# Replacements in a minibinder for a bacterial GAF domain-containing protein

The target is a bacterial GAF domain-containing protein.

Target sequence: MNGDLHGLVEECIDRLDRGALEADHLRELLAQIPRADNLVQDLLYLQCSTTSVTSQVLGVQFISGGQVQPEPDSVADFPYQSVLEAMRDGWRVVQFPNMALLLDEERTYGLGCEFILERRSNSNPQGGGTGC

Starting binder sequence: GYVDVEVYNPQYELAEAEARDAAFSPEERREIRVAVDPDPRLRSYTLRIFFPPGIRPPDEALFLFHFADGSQRYVRLQL

Modelled complex:
């Protein structure tokens, strides 16, 4: 998005202070605000080599509330190589792996250390079932 | 031959796995077979991955795991 929402609001405040704020400036600002009924929950399942958020991602499943995301063709196509990378891209961990796995982390490969993450995404501001 | 990979997974019952890496041609994927051998004393599985003659196992590859509950995961395996 060219400019964040804070910047757009600051611009409207500056226009108001100069006596130059018009309704169209507020309409443009309003168009940049996602409506709550357009936000969908996305889920990301990451299986990791240990219980650490920095460990290597070994497996992935991406579940979209609105759309199925493209499946990877190779390990290089994984969207993230660690949970930490996903967190930096706006994902929030909603479930950490079972702590009992700490007793066996050096032997656990594949699916033993699963994190579940969520993120909200805008499904389509013009086509989200109420208008195109 | 074959390659054995140990997978520890106490939460899911693995039903089958299949090769889904673009490094394999579609014909190679059909010939690569995976046998799932659970360890009754441990919460783990040994996957025995059979590679046809002429295919060397890569260092790692992507597999699709199918679980008994119908869920799936794309998993990188070290071979």
């Amino acid at each position: 998005m060219n400019g964040d929402l804070h910047g757009l609001v600051e611009e409207c405040i500056d226009r108001l202070d100069r006596g130059a704020l018009e309704a169209d400036h507020l309409r443009e600002l309003l168009a940049q605000i996602p409506r709550a009924d357009n936000l969908v929950q996305d889920l990301l399942y990451l299986q990791c080599s240990t219980t650490s958020v920095t460990s290597q991602v070994l497996g992935v499943q991406f579940i979209s509330g609105g759309q199925v995301q493209p499946e990877p063709d190779s390990v290089a196509d994984f969207p993230y190589q660690s949970v930490l990378e996903a967190m930096r891209d706006g994902w929030r961990v909603v479930q950490f792996p079972n702590m009992a796995l700490l007793l066996d982390e050096e032997r656990t490969y594949g699916l033993g250390c699963e994190f579940i993450l969520e993120r909200r995404s805008n499904s389509n501001p013009q086509g989200g079932g109420t208008g195109c | 031959g074959y390659v054995d990979v140990e997978v520890y997974n106490p939460q899911y019952e693995l039903a089958e796995a299949e090769a889904r890496d673009a490094a394999f041609s579609p014909e190679e994927r059909r010939e690569i077979r995976v046998a799932v051998d659970p360890d009754p004393r441990l919460r783990s599985y040994t996957l025995r991955i059979f590679f046809p003659p002429g295919i060397r196992p890569p260092d790692e590859a992507l597999f699709l795991f199918h679980f008994a509950d119908g869920s799936q995961r794309y998993v990188r395996l070290q071979l």

However plausible they look, the structures and binding effects described here are computed predictions, not measurements.

Design 1. The starting binder, our first working design, receives E6H, L62Y and R76Y. Its Glu6 grazes target Tyr109, its Leu62 rests on the target's Pro72–Phe78 loop, and its Arg76 pairs backbones with target Leu58 and hydrogen-bonds to target Gln81. Once these replacements are made, the binder is predicted to grip far more loosely, so they are dropped. No reliable bound structure emerges. Losing the arginine side chain may matter, but the three effects cannot be separated.

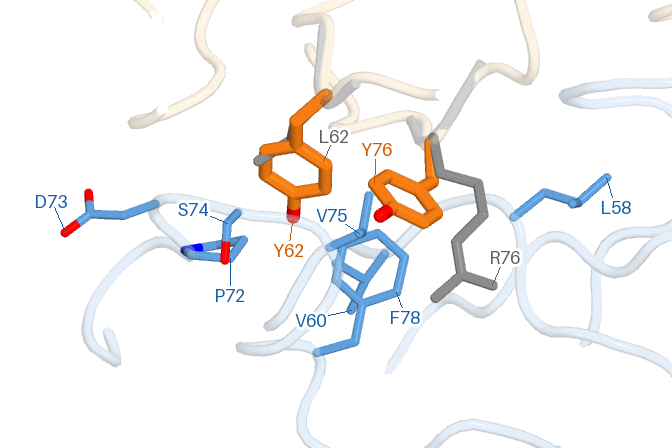
L62Y and R76Y are overlaid on the earlier pose, with old side chains gray, new ones orange and target residues, including Leu58, Val75 and Phe78, blue. Only one of the repeated predictions is pictured each time, with dashes for its possible hydrogen bonds; the text counts only contacts that most of the models share.

Design 2. Q78P replaces a glutamine in binder strand 6 that has no lasting target contact. According to the structural model, Q78P increases binding, and the variant becomes the working design. The proline lies against target Tyr109, while binder Glu6 and Tyr8 gain backbone hydrogen bonds to target Tyr109 and Leu111, respectively. Binder Phe67 loses contact with target Leu111, and binder Arg76 with target Gln56. Proline packs well against aromatic rings and may steady this target loop.

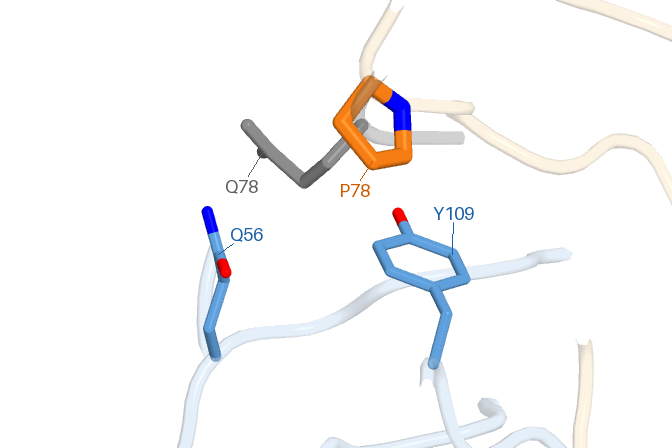
Q78P is shown with target Gln56 and Tyr109.

Design 3. Q11R, R73H and Y74D come together. Binder loop residue Gln11 brushes target Gly112 and Glu114. In strand 6, binder Arg73 forms a salt bridge with target Glu114, and binder Tyr74 lies against target Glu71 and Pro72. Of the two, the working design and this variant, the better predicted binder is by far the working design. The variant cannot be placed with confidence. Plausibly, histidine weakens the salt bridge and aspartate repels target Glu71.

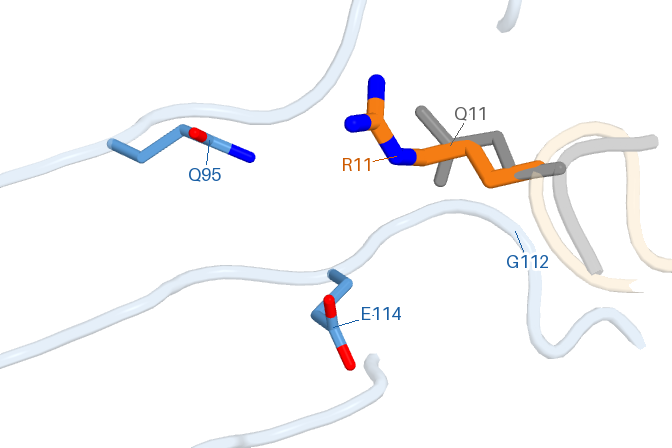
Q11R is overlaid on the earlier pose with target Gln95, Gly112 and Glu114.

Design 4. The replacements are Y8F, D21E and E60R. Binder Tyr8, in strand 1, hydrogen-bonds to target Asp104, while binder Asp21 and Glu60 touch target Ser74 and Val75, respectively. With these made, the binder is expected to hold the target far more loosely than the working design, which stays. Its placement is uncertain, and the lost hydroxyl and the charge reversal are both possible causes.

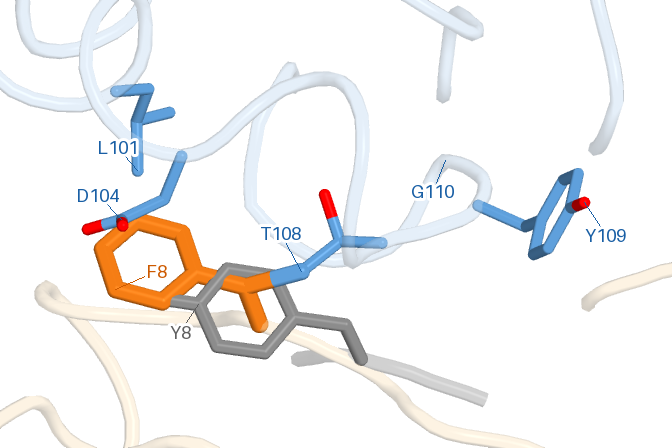
Y8F is shown with target Leu101, Asp104 and Thr108.

Design 5. N9D changes a binder loop asparagine that touches target Leu111. According to the model, N9D sharply decreases binding and is not kept. No dependable pose results. Aspartate is about the size of asparagine, so the added charge may be the cost in this sequence.

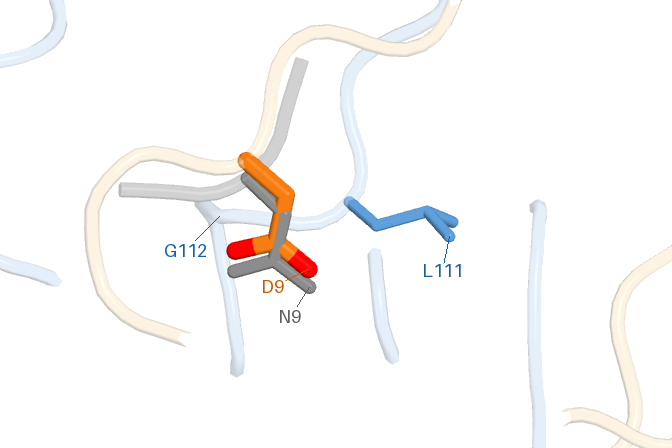
N9D is overlaid on the earlier pose with target Leu111 and Gly112.

Design 6. R20K accompanies R76P. Binder loop residue Arg20 forms a salt bridge with target Glu71, while binder Arg76 pairs backbones with target Leu58 and lies against target Val75 and Phe78. Between this variant and the working design, the prediction strongly favors the working design. The variant has no clear bound arrangement. Proline lacks a backbone amide hydrogen and probably disrupts strand pairing, although R20K may contribute.

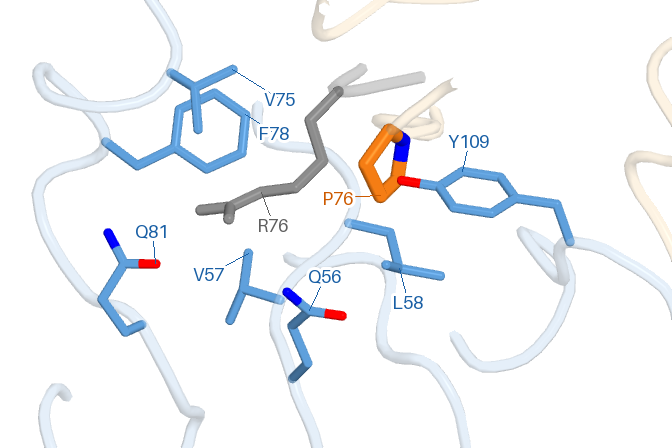
R76P is overlaid on the earlier pose with target Leu58, Val75, Phe78 and Gln81.

Design 7. Q72F alters a residue in binder strand 6 whose backbone hydrogen-bonds to target Gln61. Once Q72F is made, the predicted grip is far looser, and the replacement is discarded. No trustworthy structure is available, and the old backbone contact does not explain why the side chain matters.

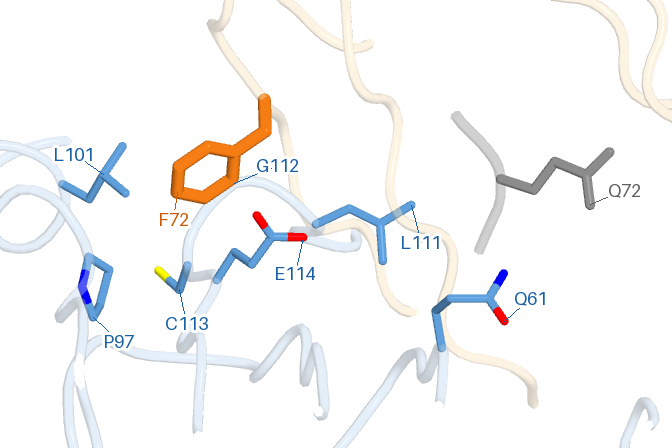
Q72F is overlaid on the earlier pose with target Gln61, Leu111 and Glu114.

Design 8. E6F and E60W put aromatic rings in binder strands 1 and 5. Binder Glu6 pairs backbones with target Tyr109, and binder Glu60 touches target Val75. In the model, the pair greatly decreases binding and is rejected. The new contacts are unclear, and either added bulk or lost charge could be responsible.

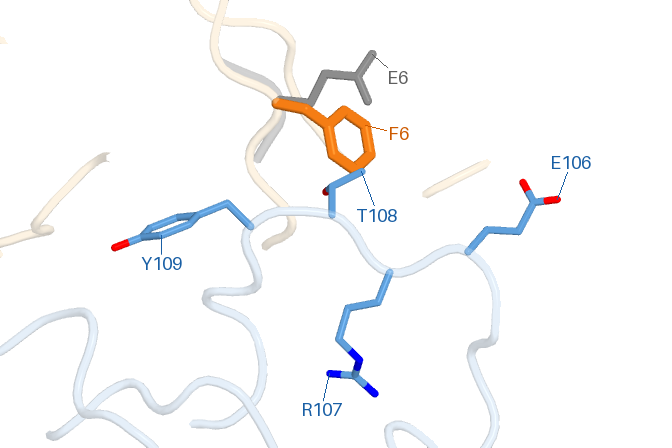
E6F is overlaid on the earlier pose with target Arg107, Thr108 and Tyr109.

Design 9. G1S, D4E and Y74W are combined. Binder Gly1 and Asp4 make no persistent target contact, while binder Tyr74 pairs backbones with target Val60 and rests on target Glu71 and Pro72. Of the variant and the working design, the better predicted binder is the variant, so all three replacements carry forward. Binder Ser1 and Glu4 stay off the interface, and Trp74 keeps the tyrosine's contacts. Its larger ring may cover them better, though this design alone cannot assign credit.

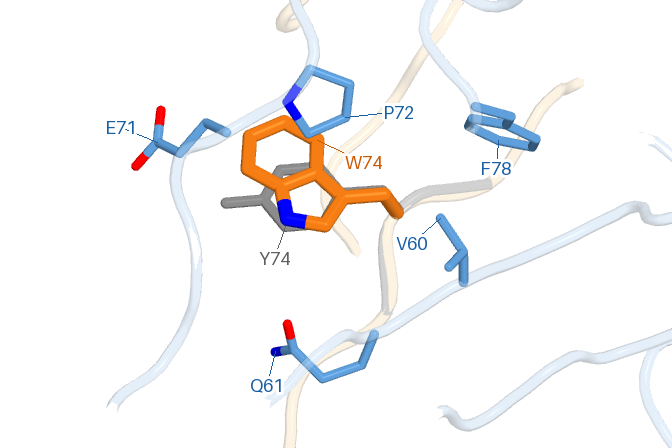
Y74W is shown with target Val60, Glu71, Pro72 and Phe78.

Design 10. V7K comes with R20Q. Binder Val7, in strand 1, touches target Tyr109 and Leu111, and binder Arg20 pairs its charge with target Glu71. Once both are made, the binder is expected to grip far more loosely, so neither is retained. No convincing pose is found. A charge at a hydrophobic contact and a lost salt bridge could each hurt.

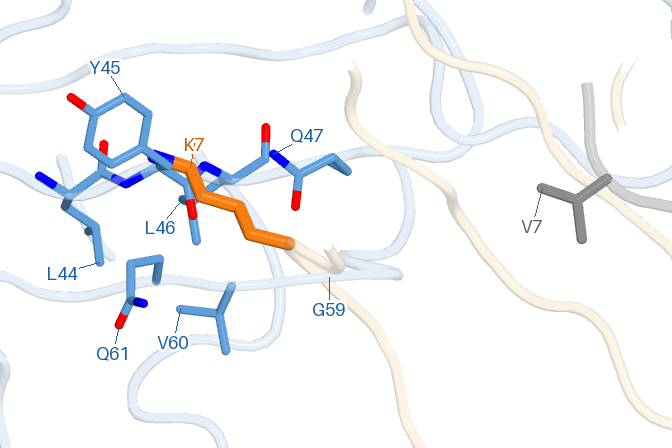
V7K is overlaid on the earlier pose with target Tyr45, Gln47 and Val60.

Design 11. N9D is tried on the current working design, whose Asn9 still touches target Leu111. According to the model, it greatly decreases binding and is set aside. The aspartate makes no stable target contact, suggesting that it fails to preserve the asparagine's packing here.

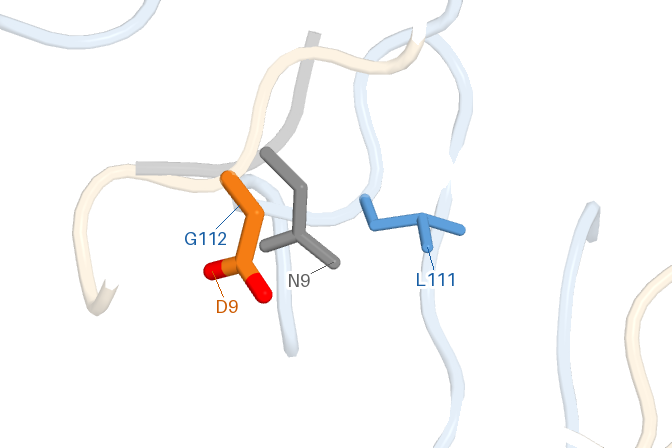
N9D is shown with target Leu111 and Gly112.

Design 12. W74Y restores tyrosine where the binder's tryptophan meets target Val60, Glu71 and Pro72. Of the two, the better predicted binder is the working design, so tryptophan stays. Tyrosine has the same partners, pointing to ring size as the likely difference. Because binder Ser1 and Glu4 remain, this reversal isolates a benefit of Trp74.

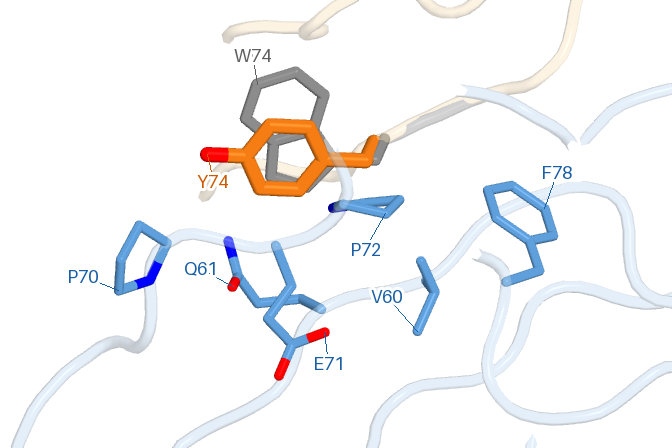
W74Y is shown with target Val60, Glu71 and Pro72.

Design 13. Q11E, L42K and L62Y are applied. In the binder's loops, Gln11 skims target Leu101, Gly112 and Glu114, and Leu42 has no regular partner. Binder Leu62 sits against target Pro72, Asp73, Ser74 and Phe78. With these replacements, the computed grip is far looser, and the working design stands. The bound arrangement is unresolved. L62Y also appears in design 1, hinting that tyrosine fits poorly, but it is not tested alone.

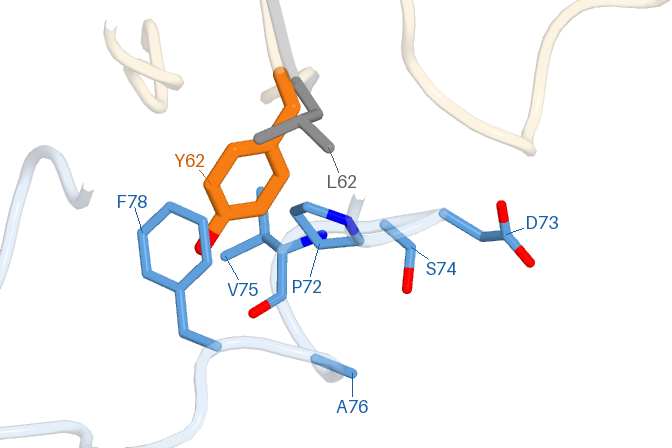
L62Y is overlaid on the earlier pose with target Pro72, Asp73, Ser74 and Phe78.

Design 14. L62K and F67Y both fall in binder strand 5, where Leu62 touches the target's Pro72–Phe78 loop and Phe67 has no sustained contact. According to the model, the pair increases binding, giving a new working design. The lysine keeps much of the packing, forms a salt bridge with target Glu71 and hydrogen-bonds to the backbone of target Pro72. The tyrosine only grazes target Gln47 and Leu111. Binder Arg20, Arg73 and Trp74 gain packing against target Glu71, Val60 and Phe62, respectively. A flexible, positive side chain plausibly suits this acidic loop, though neither replacement is isolated.

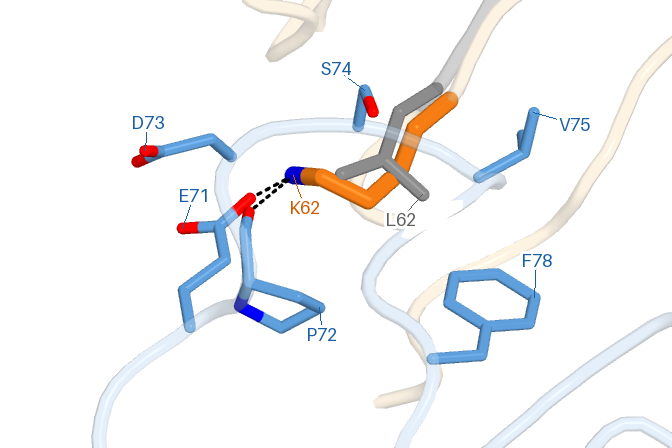
L62K is shown with target Glu71, Pro72, Ser74 and Phe78.

Design 15. E6T shortens binder Glu6, which touches target Thr108 and pairs backbones with target Tyr109. Of the variant and the working design, the working design is predicted to bind much better and is kept. Threonine holds neither contact, and binder Arg73 loses its packing against target Val60. The short, branched side chain may unsettle the backbone pairing.

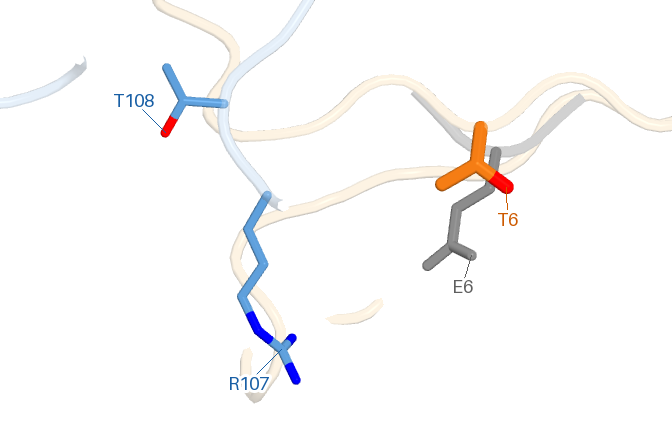
E6T is shown with target Arg107 and Thr108.

Design 16. N9D again replaces the binder asparagine beside target Leu111, now with L62K and F67Y present. Once it is made, the binder is predicted to grip more tightly than the working design, and the replacement is kept. The aspartate retains the contact, binder Tyr8 gains a hydrogen bond to the backbone of target Leu101, and binder Gln11 settles against that leucine. The contacts do not clearly explain the contrast with designs 5 and 11, which suggests that the effect depends on the rest of the binder.

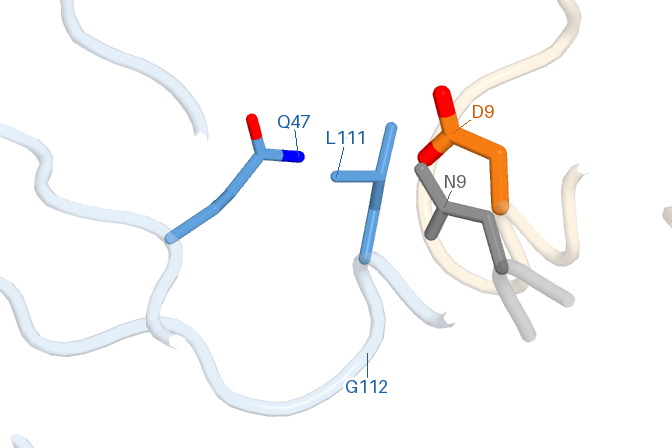
N9D is shown beside target Gln47, Leu111 and Gly112.

Design 16 is the best overall, carrying G1S, D4E, N9D, L62K, F67Y, Y74W and Q78P. It is predicted to bind far better than the start, with a confidently modelled interface.

Final binder sequence: SYVEVEVYDPQYELAEAEARDAAFSPEERREIRVAVDPDPRLRSYTLRIFFPPGIRPPDEAKFLFHYADGSQRWVRLPL

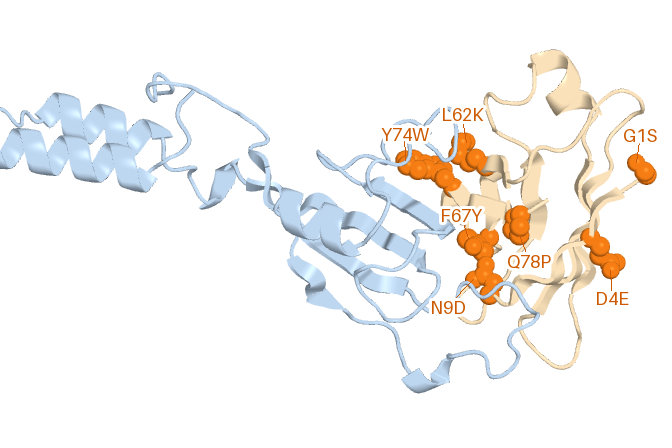
The whole final complex shows the target in pale blue, the binder in pale orange and side chains that differ from the start as orange spheres.

The predictions favor a binder that pairs backbones with two stretches of the target: binder positions 6 and 8 with target Tyr109 and Leu111, and binder positions 74 and 76 with target Val60 and Leu58. Around these, they favor nonpolar packing, with binder Val7, Phe65 and Val75 on target Leu111, binder Pro78 on target Tyr109, and a large aromatic, binder Trp74, over target Pro72. Long positive side chains suit the acidic sites, with binder Arg20 and Lys62 at target Glu71 and binder Arg73 at target Glu114.

In the binder, the predictions argue against Thr6 and Phe72. Less directly, because these come in combinations, they discourage tyrosine at 62, lysine at 7, aspartate at 74 and replacing Arg76. Aspartate at 9 is favored only with Lys62 and Tyr67 in place.